Student: The target is a DUF2922 domain-containing protein from Dialister: MAKKLQLVFKTAANTTSTVSIENAKEDLTLDEAKTAAAKILPVLTTKSGVEVISFEKAVLTTTTQEVLE

The starting nanobody, numbered sequentially like the target, is: QVQLAETGGGLVQPGGARTLSCAASESVASMGIIGWYRQAPGKPRELVAEILKDGGLRYGDSLKGRFTISRDNAANTVNLQMNNLAPEDTALYYCNALARDGDDFRLYWGQGTQVTVSS

Structure prediction before any mutation:
Amino acid sequence: MAKKLQLVFKTAANTTSTVSIENAKEDLTLDEAKTAAAKILPVLTTKSGVEVISFEKAVLTTTTQEVLE
Amino acid sequence: QVQLAETGGGLVQPGGARTLSCAASESVASMGIIGWYRQAPGKPRELVAEILKDGGLRYGDSLKGRFTISRDNAANTVNLQMNNLAPEDTALYYCNALARDGDDFRLYWGQGTQVTVSS
Repeated sequence: MAKKLQLVFKTAANTTSTVSIENAKEDLTLDEAKTAAAKILPVLTTKSGVEVISFEKAVLTTTTQEVLE
Repeated sequence: QVQLAETGGGLVQPGGARTLSCAASESVASMGIIGWYRQAPGKPRELVAEILKDGGLRYGDSLKGRFTISRDNAANTVNLQMNNLAPEDTALYYCNALARDGDDFRLYWGQGTQVTVSS
């Protein structure tokens, strides 16, 4: 069971900038995601120079595989 | 695309010292955050130390000032100097880095290097 966390931010150009985190823990809470987003936001410098201004949402994606027997 | 490789783990006697090194496949100076976490068996992964792009440093609360993180841009490594090691410092130590990918970002983890402190 692999989990991927995406922290989605709004930019000054009204677009999104996403921080992707592989192998997120199984029991990740929204409060933990918000704390991580607050720590990360000040250091996000886009290549285009567009300012990242606010955290919008956290998306947790779970991928599972089953061996058919 | 960023690969992180930790070295420097192994067995250490209590009171000993050790330096861990994290080599990156891309410039460590360009990372928004780069640093070290550790995980002991049965415990959650915890922050050890990290360097922000602006040069700011953060250390985990449980380290009692015994650990120092530094960035070596010429060698393209981030190093963790650990002093006065104790059995509670036994853990798998991971390097991680926040790398830019255009207008998006990705957090990368290394495979980890084991540090074992035993009498």

Tutor: Every structure and binding effect we discuss is a computed prediction, not a measurement.

Student: Round one makes the swaps R100S/D104E. Gain, loss or no change?

Tutor: A large predicted loss, so the starting design stays the reference. Binder R100 hydrogen-bonds to the backbone of target T45 and lies against T46 and K47, while binder D104 bonds to the backbone of target T18. The variant cannot be placed reliably, so its contacts are unknown.

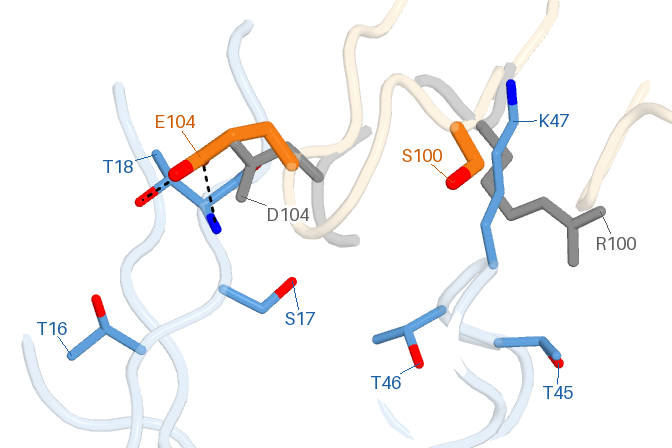
R100S/D104E near target T18 and T45 to K47, with old side chains gray, new ones orange and target residues blue. Each close-up shows one of several predicted models, with close polar atoms joined by dashes; the text follows the consensus of the predictions, so the two can differ.

Student: Could R106M/L107D weaken the interaction with the target?

Tutor: Yes, it likely weakens it greatly. Binder R106 forms a salt bridge with target E22, and binder L107 rests on target I21. No dependable pose emerges, but methionine lacks the charge, and aspartate is probably a poor neighbor for a hydrophobic isoleucine.

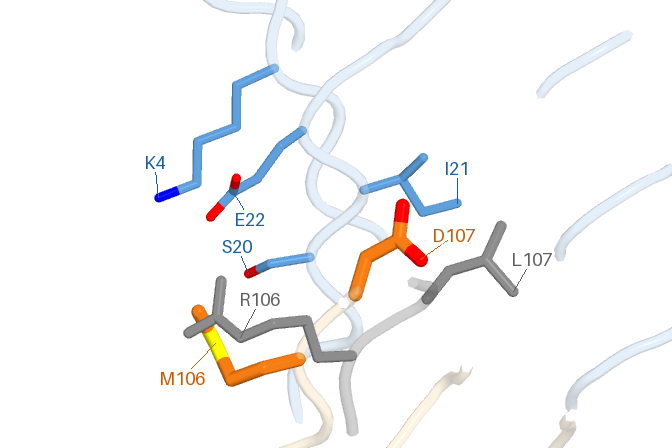
R106M/L107D beside target K4, S20, I21 and E22.

Student: True or false: L98Y/D104G binds less tightly than the reference.

Tutor: True, far less tightly in the prediction, which finds no settled complex. Binder L98 only grazes target V19, I40, V43 and L44. Tyrosine may be too bulky there, while glycine at 104 removes the side chain that bonds to target T18.

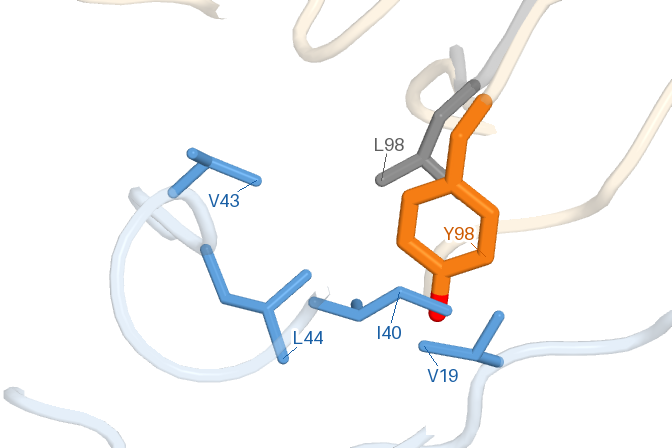
L98Y overlaid on the earlier pose, with target V19, I40, V43 and L44.

Student: Gain, loss or no change from G102Y/D103S?

Tutor: A heavy computed loss. Binder G102 shares a backbone hydrogen bond with target K47, and binder D103 bonds to target S17, K47 and S48. The new arrangement is uncertain, but this turn may depend on glycine's flexibility or aspartate's hydrogen-bond acceptors.

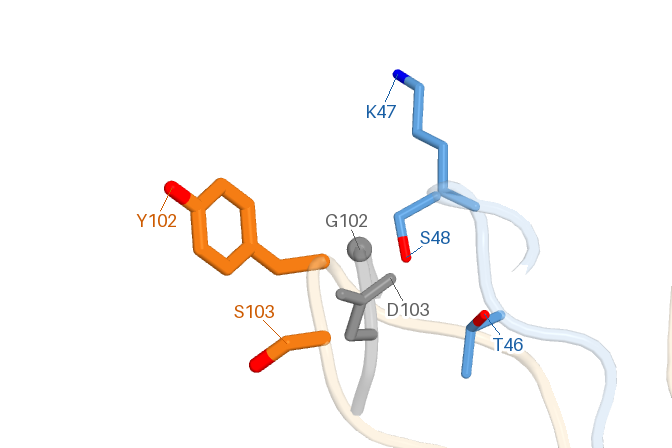
G102Y/D103S overlaid on the earlier pose, with target T46, K47 and S48.

Student: Could G32H/R106Q weaken the interaction in round five?

Tutor: Unlikely; it is predicted to strengthen it, and this becomes the reference. Binder G32 hardly reaches target V43, whereas histidine hydrogen-bonds to V43 and T45 and leans on L44. Binder Q106 gives up the salt bridge to target E22, but escapes the like charge of K4 and bonds to the S20 backbone. Either swap could supply the gain.

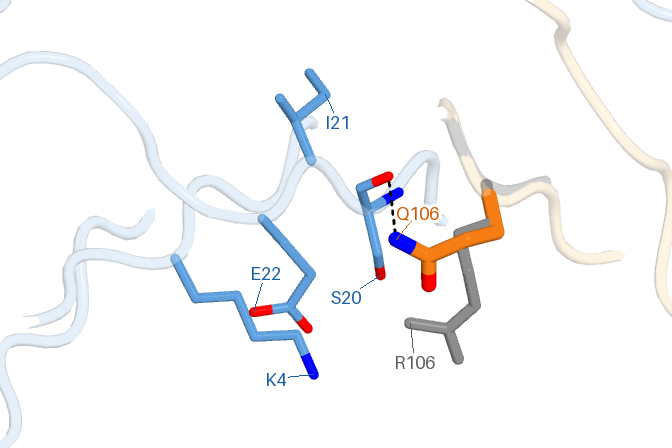
R106Q beside target K4, S20, I21 and E22.

Student: True or false: H32F/I33W binds less tightly than this reference.

Tutor: False; it is modelled to bind more tightly, and both swaps carry forward. Binder F32 loses histidine's hydrogen bonds but covers target V43 and L44. Binder I33 meets only V43, while tryptophan spans K39, I40 and V43 on the target helix. Target K39 also gains a hydrogen bond from binder Y37 and a salt bridge from E50, though R58 brings a like charge close. Broader helix coverage seems to outweigh the contacts that binder R100 and G102 lose with target T46 and K47.

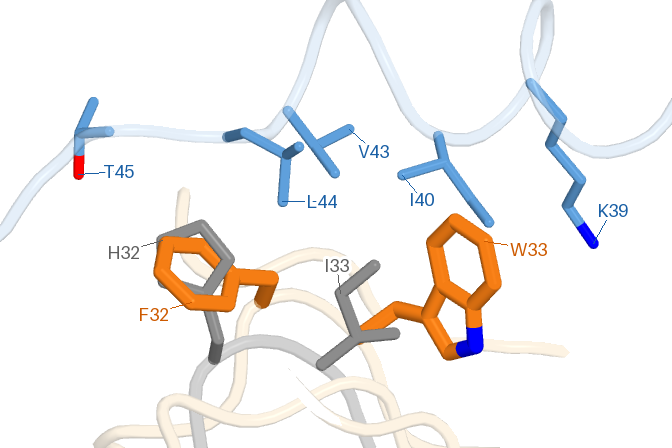
H32F/I33W with target K39, I40 and V43 to T45.

Student: Is R58W/D103Q a gain, a loss or neither?

Tutor: A large predicted loss, without a trustworthy pose. Replacing binder R58 removes a possible repulsion with target K39, and binder D103 only brushes target K47 in this reference. Those contacts do not explain the drop.

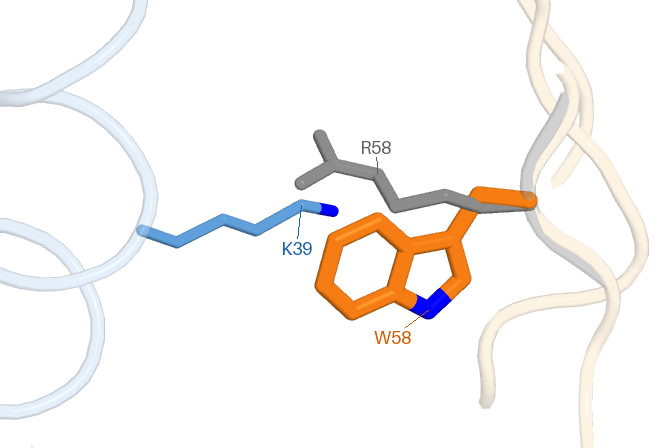
R58W overlaid on the earlier pose, beside target K39.

Student: Could W33M/F105L weaken binding?

Tutor: Yes, it is expected to weaken it sharply. Binder F105 pairs its backbone with target strand residues T18 and S20 and sets its ring against V19, L44 and T45. The variant has no clear placement, but shrinking both this ring and binder W33 plausibly leaves hydrophobic surface uncovered.

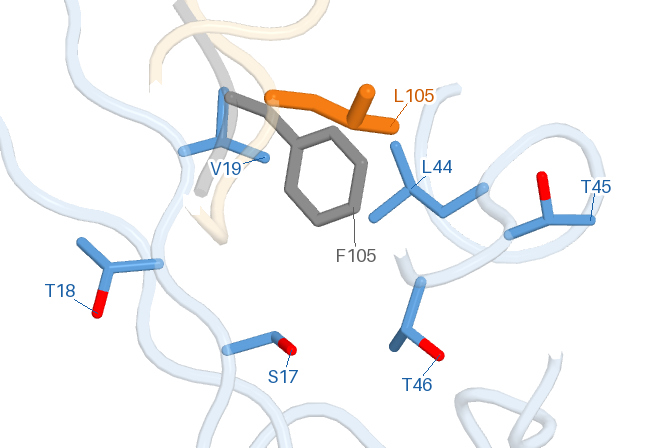
F105L overlaid on the earlier pose, with target T18, V19, L44 and T45.

Student: True or false: W33F/D104E/L107V binds less tightly than the reference.

Tutor: True, much less tightly by prediction, and its geometry is unresolved. Each swap keeps its chemical class but changes reach. That could matter where binder W33 spans the target helix, D104 meets target T18, or L107 meets target I21.

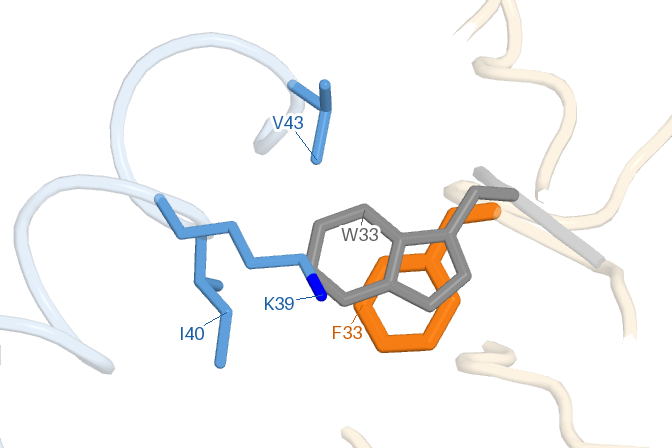
W33F beside target K39, I40 and V43.

Student: Round ten tries R100S/F105S/L107V. Gain, loss or no change?

Tutor: A large computed loss. Binder S105 keeps the backbone bonds to target T18 and S20, but the ring's packing against V19, L44 and T45 is gone. Binder S100 drops the bond to target T45, while V107 retains leucine's contacts. This suggests that backbone pairing alone is not enough.

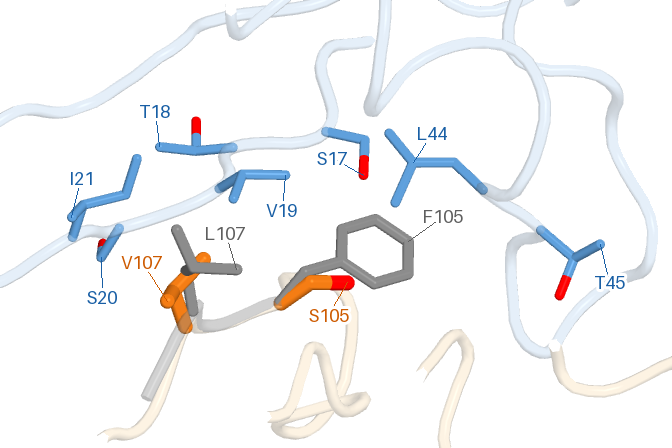
F105S/L107V with target S17 to I21, L44 and T45.

Student: Could F32L/E50L/R100W weaken the interaction?

Tutor: Yes, severely, according to the prediction, which offers no reliable pose. Leucine at binder 32 stays hydrophobic, but leucine at 50 cannot form the salt bridge to target K39. Tryptophan at binder 100 may also fail to replace arginine's bond to target T45.

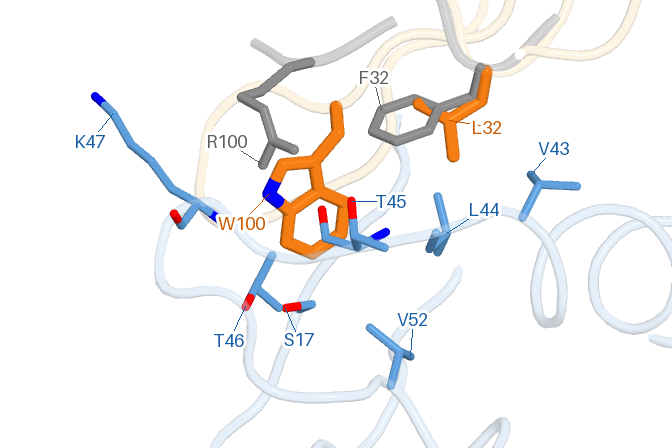
F32L/R100W overlaid on the earlier pose, with target V43 to K47.

Student: True or false: D104W/F105L binds less tightly than the reference.

Tutor: True; predicted binding is far weaker, with the placement in doubt. Tryptophan replaces the small aspartate that bonds to target T18, and leucine offers target V19 and L44 less surface. F105L again accompanies a loss, though it is never tested alone.

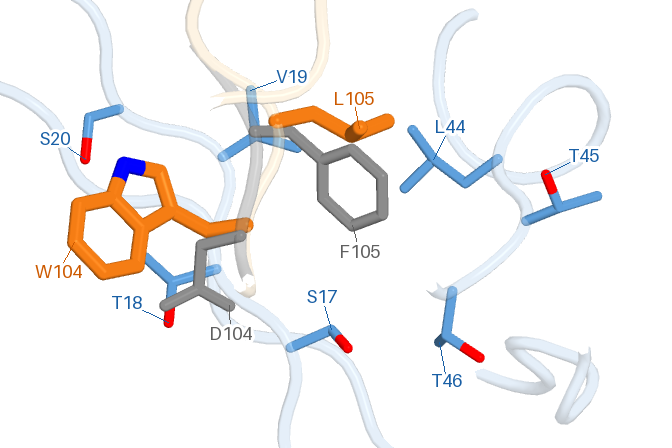
D104W/F105L overlaid on the earlier pose, with target T18, V19 and L44.

Student: Gain, loss or no change from F32Y/D104Q?

Tutor: A steep predicted loss. Tyrosine adds a polar hydroxyl to the ring that contacts target V43 and L44, and glutamine changes both length and charge beside target T18. Without a credible pose, either could be responsible.

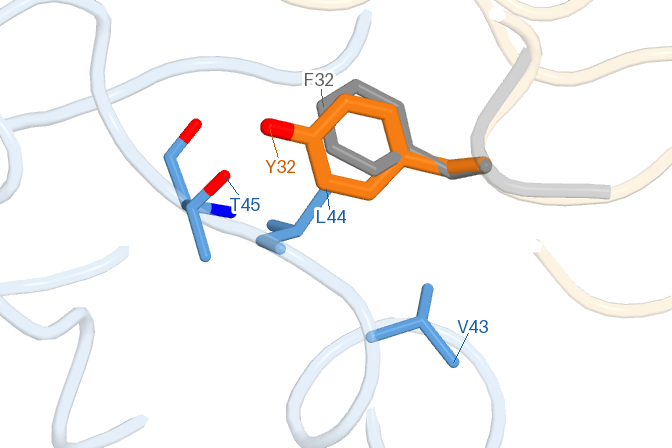
F32Y overlaid on the earlier pose, with target V43, L44 and T45.

Student: Could A29S/F32L/G56S weaken the interaction?

Tutor: Unlikely; computed binding strengthens, and all three swaps enter the reference. Neither serine touches the target consistently, and binder L32 contacts target V43 and L44 as phenylalanine does. Binder R100, G102 and D103 regain contacts with target T46, K47 and S17 respectively, while binder L98, D104 and Q106 lose some packing. The smaller leucine may let the neighboring CDR3 loop settle differently. Its presence here also suggests that E50L or R100W drives round eleven's loss.

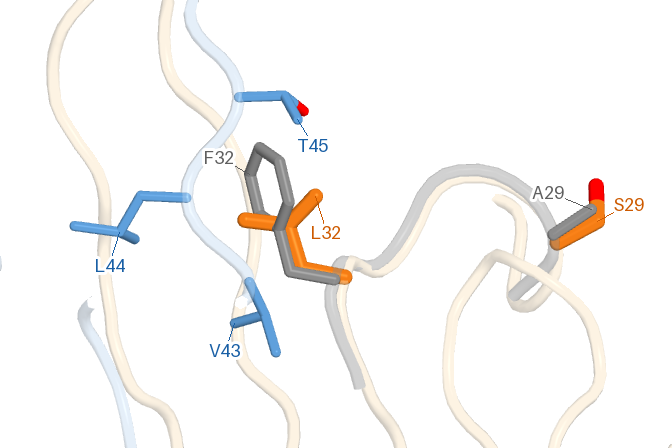
A29S/F32L with target V43, L44 and T45.

Student: True or false: L32Y/F105G binds less tightly than this reference.

Tutor: True, it is predicted to bind less tightly. Binder Y32 keeps its packing and adds a bond to the target T45 backbone, so tyrosine can apparently fit. Binder G105 keeps its backbone pairing but has no side chain for target V19 and L44 to T46. Binder R100 also loses contacts with target T45 to K47. These losses probably outweigh the added bond.

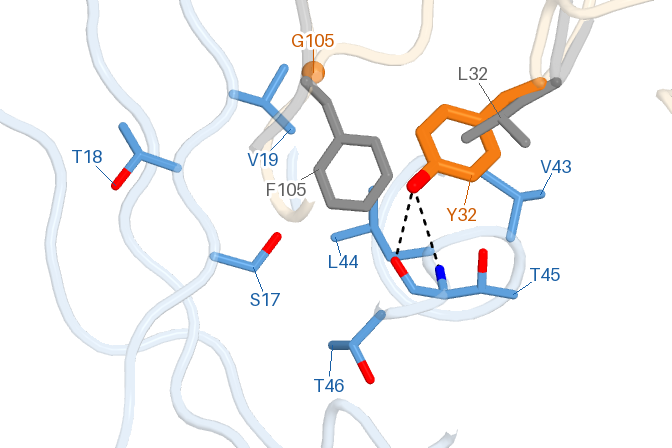
L32Y/F105G with target S17 to V19 and V43 to T46.

Student: Does R100E/L107R bring a gain, a loss or no change?

Tutor: A large modelled loss, with no convincing complex. Glutamate shortens binder 100 and reverses its charge, and cannot donate arginine's hydrogen bond to the target T45 backbone. Arginine at binder 107 would put a charge beside the target's hydrophobic I21.

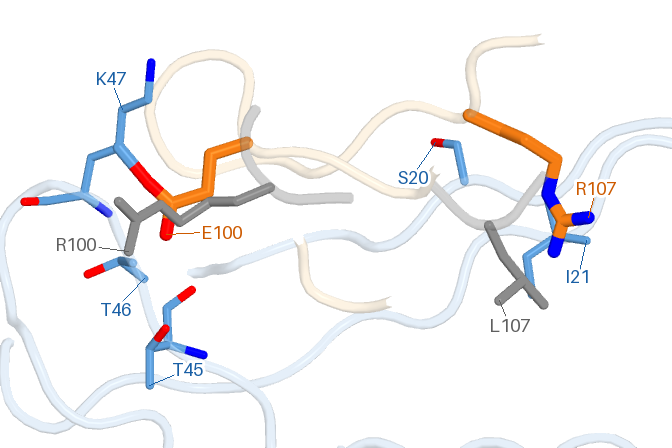
R100E/L107R with target S20, I21 and T45 to K47.

Student: Could G102R/D103E/F105I weaken binding?

Tutor: Yes, predicted binding falls a long way. Binder E103 gains a salt bridge to target K47 but forfeits aspartate's bonds to S17, K47 and S48. Binder R102 loses the backbone bond to K47. Binder I105 still touches target V19 and L44 but lets go of T18, T45 and T46, and the salt bridge from binder E50 disappears. A new charge pair seems poor compensation for that network.

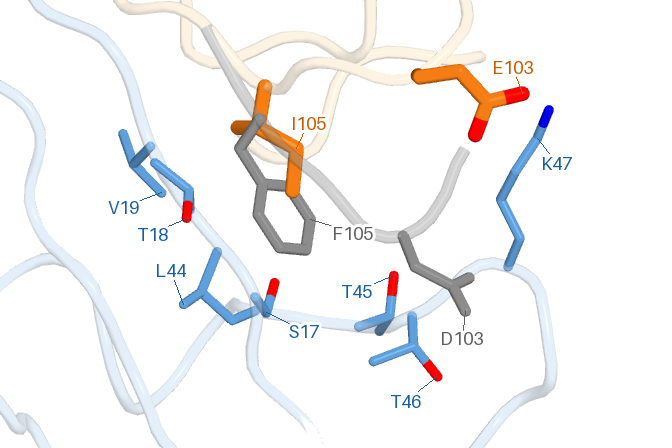
D103E/F105I with target S17 to V19 and L44 to K47.

Student: True or false: L32I/D104Y binds less tightly than the reference.

Tutor: True, by a wide computed margin, and no firm pose results. Isoleucine branches closer to the backbone and may fit target V43 and L44 less well. Tyrosine may be too large to reproduce binder D104's bond to target T18.

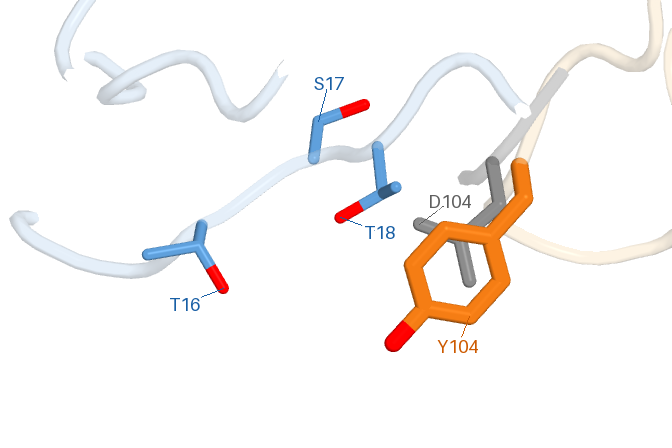
D104Y overlaid on the earlier pose, with target T16, S17 and T18.

Student: Gain, loss or no change from R100K/D103V/F105Y?

Tutor: A large predicted loss, with the new contacts uncertain. Lysine keeps the charge but lacks arginine's broad hydrogen-bonding group for target T45. Valine's side chain cannot bond to target K47 or S48, and tyrosine would bring a hydroxyl toward the hydrophobic patch around V19 and L44.

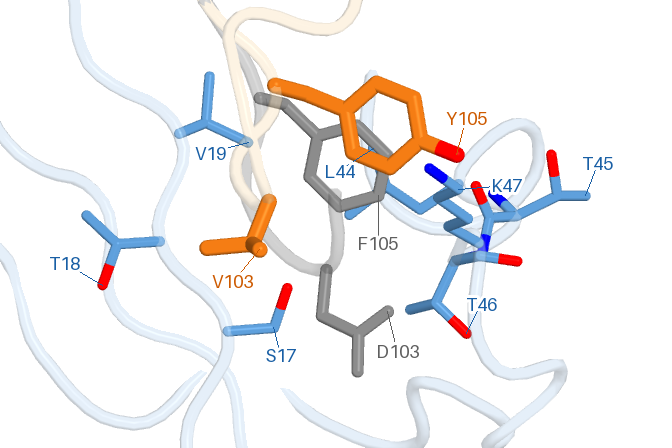
D103V/F105Y overlaid on the earlier pose, with target S17 to V19 and L44 to K47.

Student: Which design comes out best overall?

Tutor: The one from round fourteen, carrying A29S/G32L/I33W/G56S/R106Q relative to the start. It is predicted to bind far better than the starting nanobody, with a confidently modelled interface. Its sequence is: QVQLAETGGGLVQPGGARTLSCAASESVSSMLWIGWYRQAPGKPRELVAEILKDGSLRYGDSLKGRFTISRDNAANTVNLQMNNLAPEDTALYYCNALARDGDDFQLYWGQGTQVTVSS

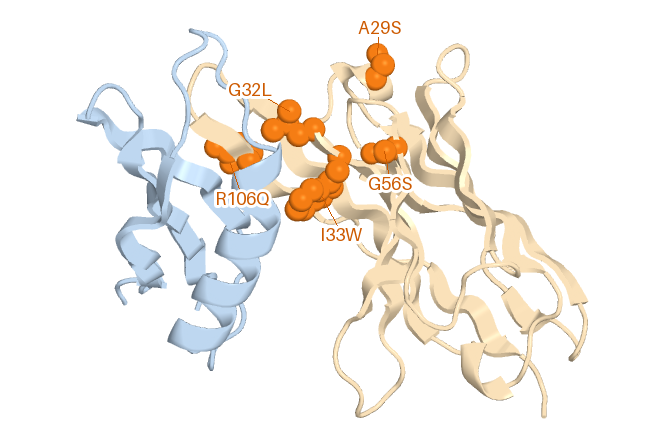
The whole final complex, with the target pale blue, the binder pale orange and side chains that differ from the start as orange spheres.

Student: So what does this target want from a binder?

Tutor: The predictions favor a CDR3 that pairs its backbone with target T18 and S20 and adds hydrophobic side chains: phenylalanine at binder 105 against target V19 and L44 to T46, and leucine at binder 107 against target I21. They favor keeping binder R100, G102 and D103 to hydrogen-bond with the target's T45 to S48 loop, and binder D104 for target T18.

Along the target helix, they favor tryptophan at binder 33, a moderately sized hydrophobic residue such as leucine at 32, and binder Y37 and E50 as polar partners for target K39. The salt bridge from binder 106 appears dispensable.

They disfavor shrinking binder 33 or 105, putting charge at 107, and disturbing 100 or 102 to 104, even with similar residues. Because the swaps always come in groups, each preference for a single position remains an inference.